# Nanobody variants against staphostatin B

Staphostatin B is a small Staphylococcus protein that inhibits the cysteine protease staphopain B. The site addressed here combines a largely hydrophobic patch on its strands, an adjoining loop rich in glycine and serine, and several acidic side chains.

Target sequence: MDKININVKYLESLSKAEEELLNHFKGEWISQDDSLSVNIRILFAEPSDLEDIYDIKTISTTDNELTLSQTSTQDFVVCLKKKDLQHISYEVMDIEGIGSSKPYLLEKG

Starting binder, a 113-residue nanobody (VHH): DVQLVESGGGLVQPGGSLRLSCAASESLSRFNLMAWYRQGPGEQRELVAVIYVGGDTNYADSVKGRFTISRDNAKNMVYLLMSNLRPEDTAVYYCNRGRRGPWGQGTQVTVSS

Computed backbone of the complex, before any changes:
């Protein structure tokens, strides 16, 4: 099982609706075949020694979508979409143009 | 920090095969992607193959059908199996988790008669 940790830096400027969408993504999400686990946390405090820290690139309550960049280097983008109360999709998009992963359907763990 | 060490390069004739290896100092299961890049003489580094979390792969058009990227999470290894090699595949090959520095020394592949 691949185990991805995503530590999202909180933005104080988020609207209530944006904050609710961000909060939907929190927690552990597991693919149906148990090959992938994604654990999403939100950091409210000063930068820590944690690895896998992500900045919010975009958040869209209209599209139920959140995109994240692991650093300002823009090596790849993680795209999260809310599908329903129990499911999200997770996609890794490389910026260099070869392509992206398939969208992984993840269930709340 | 993750340390990545490339190996397996060498001199091979056109039509030949090589398997490149990339040893990682940390678990590969934590990375959203791993990739092979190459840099030919006087050229910029170009992305050759990607393996994403979950196992999906993508390839540059110039190597599709000839190269296969794979990983072994138990051994923390990423591989590039290169088949039907051509002179234009001559380059230093690098593995990385995106274009994050620092880059390793790479491994030289030379395809020549």

Numbering is sequential along each chain and follows no antibody scheme. Structures and effects on binding are all computed by modelling the interface, and none is measured.

At the start, binder N32 and L33 in CDR1 rest on target F76. In CDR2, binder V53 sits against target D2, I4 and L36, while binder Y52, D56 and N58 line the target loop from I98 to K102. Each variant is built on the working design, the best so far, and compared with it.

## R30A, F31Y, G55Q

In CDR1, binder R30 grazes target K3 and I4, and binder F31 grazes target I4. Binder G55 in CDR2 just reaches target Y104. Logged R30A, F31Y and G55Q. Predicted affinity for the target: worsened.

The new side chains make the same faint contacts, so the interface does not explain the drop. The starting binder remains the working design.

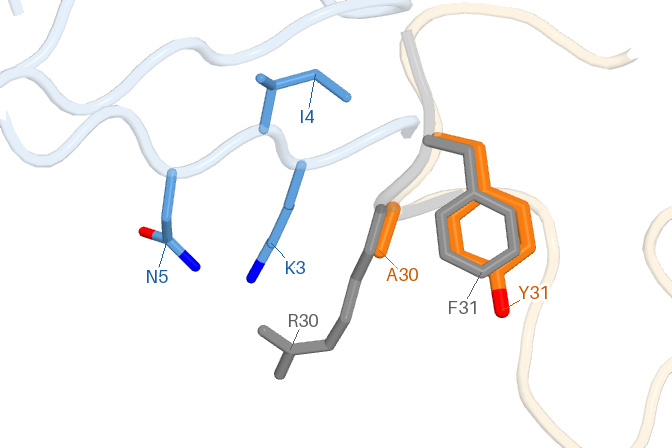
R30A and F31Y near target K3, I4 and N5, with old side chains in gray, new ones in orange and target residues in blue. Dashes in these pictures mark polar contacts in a single prediction; the description keeps to bonds found in a majority of the models.

## E26S, G54F, N58W, R100Y

Binder E26 in CDR1 lies near the like-charged target E51. In CDR2, the G54 backbone hydrogen-bonds to target D2, and N58 contacts target I98 and bonds to the target S100 backbone. Binder R100 in CDR3 skims target Q70, T73 and D75. Together, the mutations probably impair binding.

Binder F54 packs against target L36, Y90 and Y104, among others, and binder Y100 meets target D75. However, S26 and W58 find no stable partner, and binder S29 loses its backbone bond to target K3. The added bulk may cost more in polar contacts than it gains in packing. The set is dropped.

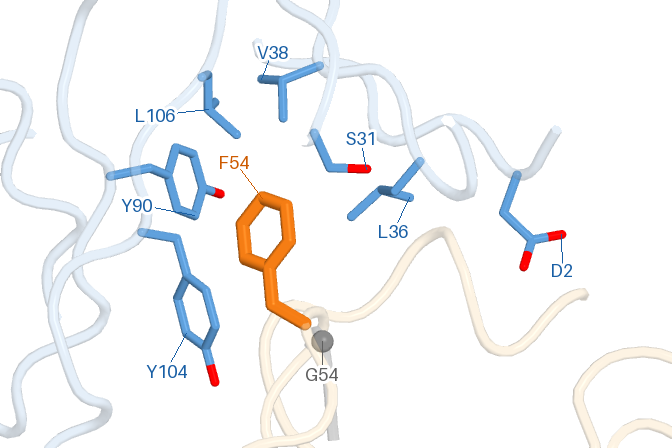
G54F among target D2, L36, Y90 and Y104.

## Y59L

Binder Y59 in CDR2 makes only glancing contact with target I98. Introduced into the binder, Y59L gives an improved predicted affinity.

The leucine is just as peripheral, but its neighbors adjust. Binder V53 and D56 now pack against target Y104, and D56 also hydrogen-bonds to it, while binder G54 releases target D2. The benefit may be indirect, through the seating of CDR2. Y59L enters the working design.

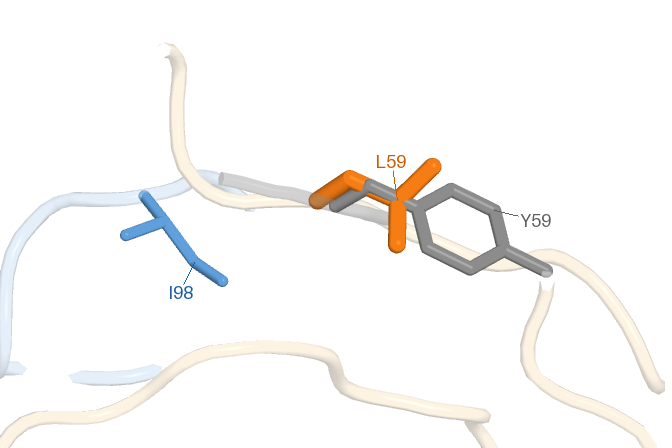
Y59L beside target I98.

## R30L, D56G, R97D, G98D

In the working design, binder R30 and R97 (CDR3) form salt bridges with target D52 and E51, respectively. Binder D56 lies against target S101, K102 and Y104, bonding to the K102 backbone and to Y104. Binder G98 brushes target D75. Next to the working design, this variant is predicted to bind far worse.

The salt bridges disappear, and G56 keeps only a trace of contact with target Y104. Binder D98 bonds to target Q70 and meets target F76, apparently too little compensation. Lost polar anchors and extra negative charge near an acidic surface are both plausible causes. Nothing is kept.

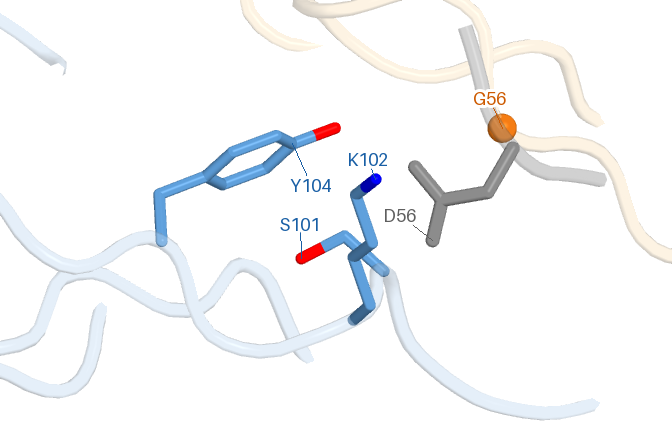
D56G beside target S101, K102 and Y104.

## L33N, N58A, R100N, G101A

Binder L33 rests on target F76, and binder N58 holds target I98 and the S100 backbone. In CDR3, R100 lies against target T73 and G101 has no lasting contact. Relative to the working design, these mutations seem to favor complex formation in the model.

Binder N100 now bonds to the target T71 backbone, and binder A101 pairs backbone to backbone with target S72. Binder N33 stays on target F76, joined by V50, and framework Y37 bonds to target D75. Binder A58 keeps loop contact but loses the hydrogen bond. The new CDR3 attachment is a likely source of the gain, though no mutation is isolated. All four are carried forward.

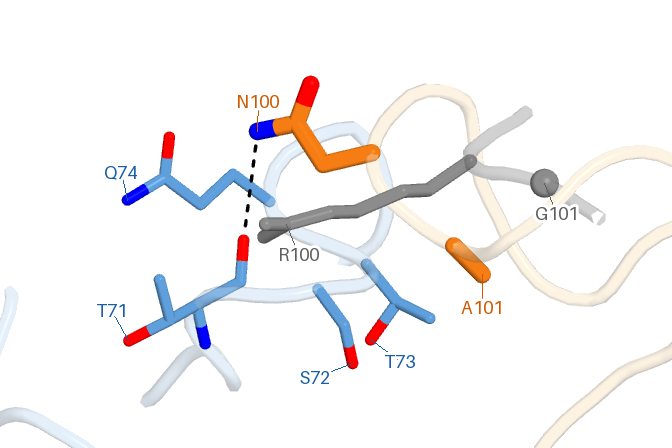
R100N and G101A along target T71, S72, T73 and Q74.

## N33L, L59Y, N100G

Binder N33 contacts target F76, binder L59 grazes target I98, and binder N100 engages target T71 and S72. The mutations leave the nanobody a weaker binder by prediction.

L33 and Y59 make much the same contacts as the residues they replace. G100 loses the bond to target T71, and binder V50 and Y52 come off target F76. Undoing the favorable Y59L may contribute, as may a more flexible CDR3. The working design stands.

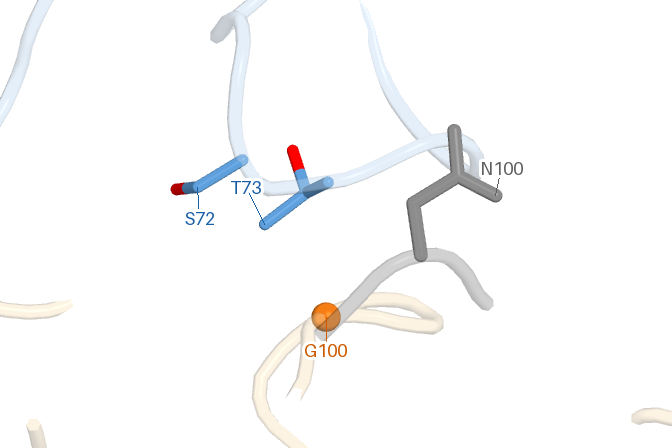
N100G near target S72 and T73, with the old binder laid onto the new pose.

## R30Y

Binder R30 now forms salt bridges with both target E51 and D52. Logged R30Y. Predicted affinity for the target: worsened.

The tyrosine settles against target K3 instead, and binder G54 loses its backbone bond to target Y104. This single mutation suggests that a positive charge suits the acidic pair better than a neutral ring does. R30 stays.

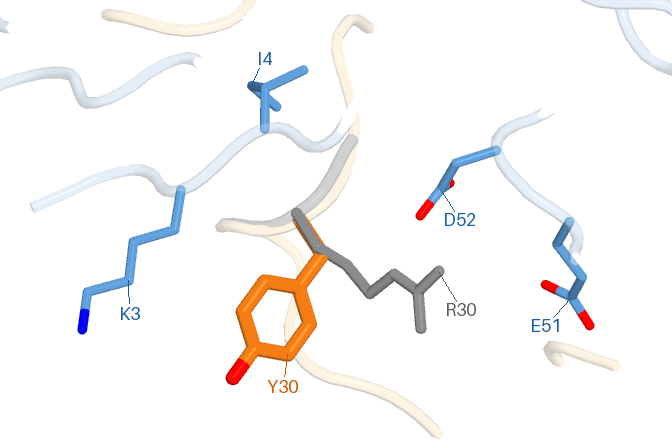
R30Y with target K3, I4, E51 and D52.

## S29V, G54S, R97K

Binder S29 in CDR1 sits against target D2 and pairs with the target K3 backbone. The binder G54 backbone bonds to target D2 and Y104. Binder R97 bonds to target Q70 and S72 and contacts target T73. These mutations probably impair binding severely.

V29 drifts out of steady contact, and S54 touches target Y104 without the backbone bonds. K97 gains a salt bridge with target E51 but loses the arginine's hydrogen bonds. Even these modest substitutions appear to loosen all three CDRs, and none is kept.

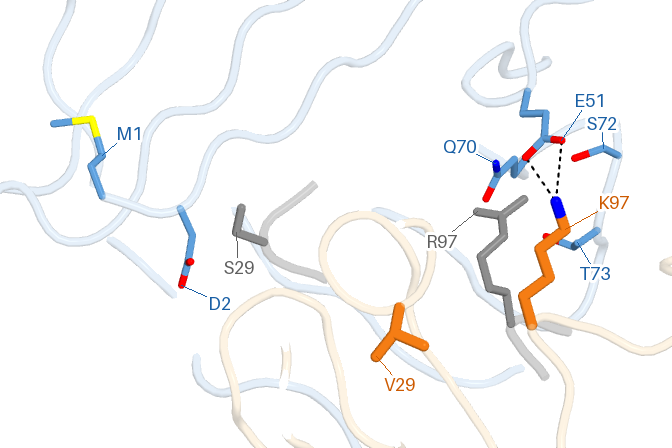
R97K and S29V with target D2, E51, Q70, S72 and T73.

## Y52F, T57S, A58N

In CDR2, Y52 lies across target F76, V92, M93 and G99 to S101, bonding to target D94 and the G99 backbone. Binder T57 has no stable contact, and binder A58 touches target I98 and G99. Introduced together, the mutations give an improved computed affinity.

F52 lacks the hydroxyl and its bonds but stays on target V92, S100 and S101. S57 remains out of contact. The restored N58 bonds to the backbone of target G99 and S100, so its amide may take over the polar role while the ring supplies packing. The contributions cannot be separated, and all three join the working design.

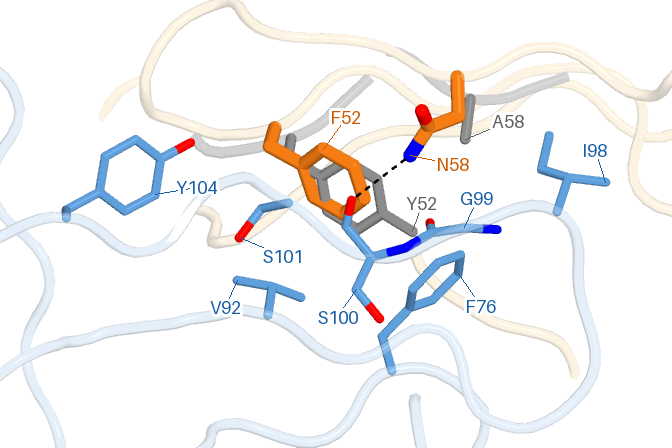
Y52F and A58N beside target V92 and I98 to S101.

## G54L, S57T, N58A

The binder G54 backbone bonds to target Y104, S57 has no steady partner, and N58 bonds to the target G99 and S100 backbone. Next to the working design, the variant is expected to bind worse.

L54 packs against target L36 and Y104, and T57 stays out of contact. The backbone bond at 54 and the amide bonds at 58 are gone, as is binder N100's backbone pairing with target S72. Alanine at 58 was part of an earlier gain, so its effect may depend on its neighbors, or G54L may dominate here. The set is dropped.

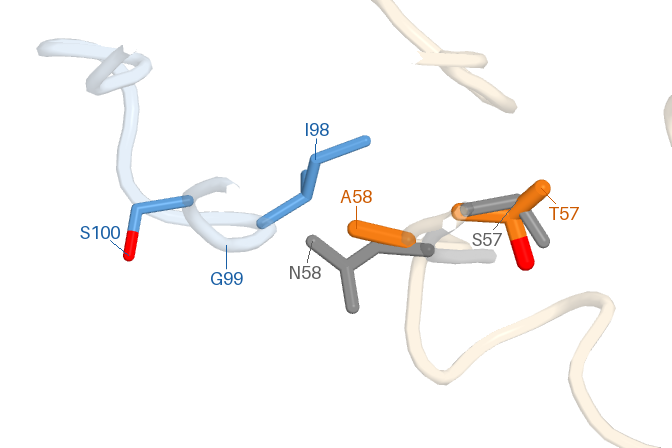
N58A and S57T near target I98, G99 and S100.

## N100Y

Binder N100 bonds to target Q74 and the T71 backbone, and pairs backbone to backbone with target S72. Relative to the working design, N100Y seems to leave modelled complex formation about the same.

The tyrosine keeps the backbone pairing and lies against target S72 and Q74. Its packing may offset the other lost hydrogen bonds. With no clear gain, N100 stays.

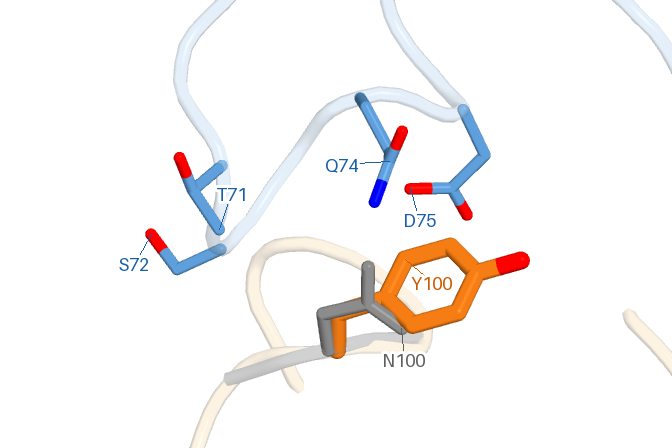
N100Y beside target T71, S72, Q74 and D75.

## S29R, A35P, D56Y, L59I

Binder S29 engages target D2 and K3, and binder A35 in CDR1 touches target F76. Binder D56 bonds to target K102 and Y104, and binder L59 skims target I98. The mutations leave the nanobody a much weaker binder in the prediction.

R29 adds a salt bridge with target D2, while P35 and I59 keep the old contacts. Y56 lies on target S100 and S101 without the aspartate's hydrogen bonds, and binder N58 releases the target G99 backbone. That loss may matter, and proline could also strain the binder's strand. None is adopted.

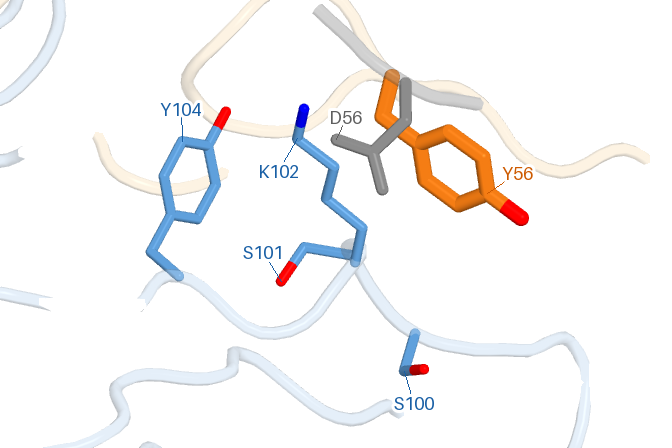
D56Y beside target S100, S101, K102 and Y104.

## S29R, F52L, L59I

Binder S29 pairs with target K3, binder F52 covers target V92, S100 and S101, and binder L59 sits at the edge of target I98. Logged S29R, F52L and L59I. Predicted affinity for the target: greatly worsened.

The model finds no reliable placement, so contacts cannot explain the result. Leucine may fill the ring's space poorly, but S29R and L59I also appear in the previous, much weaker variant. The working design is unchanged.

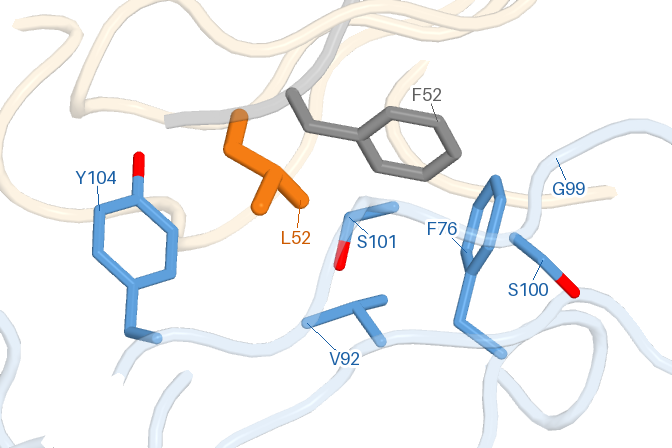
F52L with target F76, V92, S100, S101 and Y104.

## G54R

Binder G54 has no side chain and bonds to target Y104 through its backbone. G54R probably impairs binding.

The arginine forms a salt bridge with target D33, bonds to target S35 and packs against target L36 and Y104, but the backbone bond is lost. Extra contacts therefore do not ensure a better prediction. Glycine may allow a CDR2 backbone shape or a close approach that side chains disturb, and it is retained.

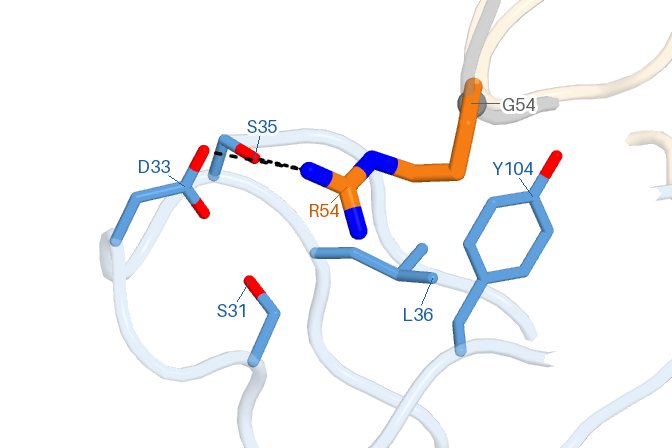
G54R among target D33, S35, L36 and Y104.

## A35I, V50I, G54R, N100H

Binder A35 and V50 (CDR2) both touch target F76, and V50 also meets target I98. Binder G54 bonds to target Y104, and binder N100 to target T71, S72 and Q74. Introduced into the binder, these mutations give a severely compromised predicted affinity.

Neither isoleucine holds target F76, and framework L47 leaves it too. H100 moves to target T73 and D75 without the hydrogen bonds, while R54 behaves as before. The drop exceeds that of G54R alone, suggesting an added cost from crowding near target F76 or from loosening CDR3. The set is dropped.

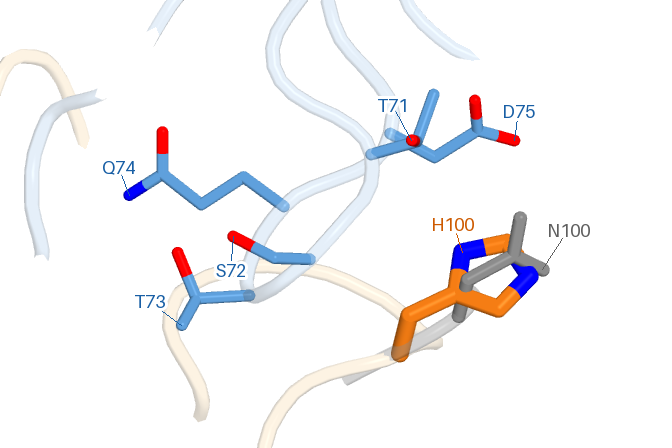
N100H along target T71 to D75.

## G54F, D56Y, L59F

Binder G54 and D56 both bond to target Y104, D56 also holds the target K102 backbone, and L59 grazes target I98. Next to the working design, this variant is predicted to bind far worse.

The binder shifts on the target. F54 lodges among target I4, L36, Y90, V92 and Y104, Y56 bonds to the target S100 backbone, and F59 has no lasting contact. Binder S29 separates from target D2 and K3. The rings may fit only by displacing the binder, and none is kept.

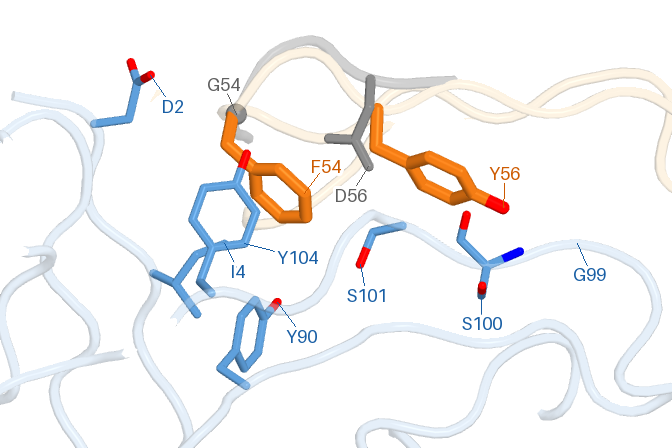
D56Y and G54F with target I4, Y90, S100, S101 and Y104, with the old binder laid onto the new pose.

## F31Y, G54D, R97N

Binder F31 brushes target I4, binder G54 bonds to target Y104, and binder R97 rests on target T73. Relative to the working design, the mutations seem to strongly disfavor modelled complex formation.

No dependable pose emerges, so there are no new contacts to interpret. Losing glycine at 54 and becoming more negative near an acidic site are possible causes. The working design stands.

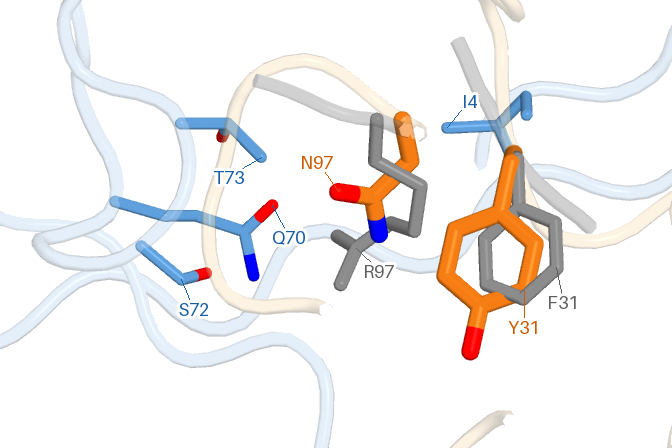
R97N and F31Y with target I4, Q70, S72 and T73, with the variant laid onto the earlier design's pose.

## The final design and what the target favors

The best design carries L33N, Y52F, T57S, Y59L, R100N and G101A. It is predicted to bind far better than the start, with a confidently modelled interface.

Final sequence: DVQLVESGGGLVQPGGSLRLSCAASESLSRFNNMAWYRQGPGEQRELVAVIFVGGDSNLADSVKGRFTISRDNAKNMVYLLMSNLRPEDTAVYYCNRGRNAPWGQGTQVTVSS

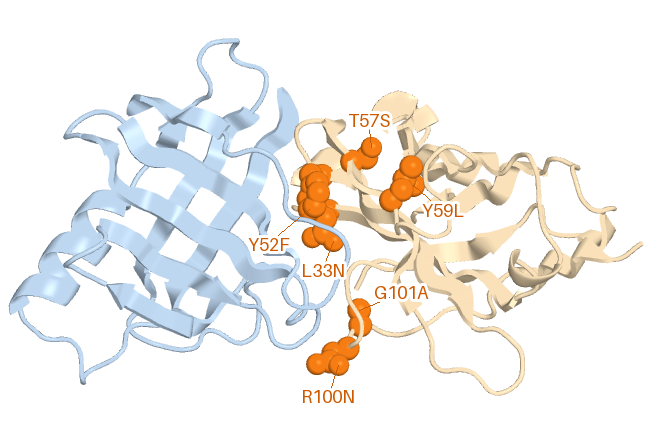
The final complex, with the target in pale blue, the binder in pale orange and side chains that differ from the start as orange spheres.

The predictions favor a CDR2 that fits closely against the target's strands and its I98 to K102 loop. That means an aromatic ring at binder 52 over target V92, glycine at 54 by target Y104, and short hydrogen-bonding side chains, D56 and N58, facing the loop backbone. Leucine is preferred to tyrosine at 59, apparently indirectly.

Elsewhere, they favor arginine at binder 30 for target E51 and D52, and a CDR3 backbone paired with target S72, with asparagine or tyrosine at binder 100. The best design also keeps binder S29 against target K3, compact A35 and V50 around target F76, and R97 by target T73, although these positions were changed only alongside others.

The clearest thing to avoid is a side chain at binder 54, since every variant carrying one is predicted to bind worse, even with added contacts. The predictions also caution, less directly, against replacing D56, crowding target F76 and removing positive charge near the target's acidic residues.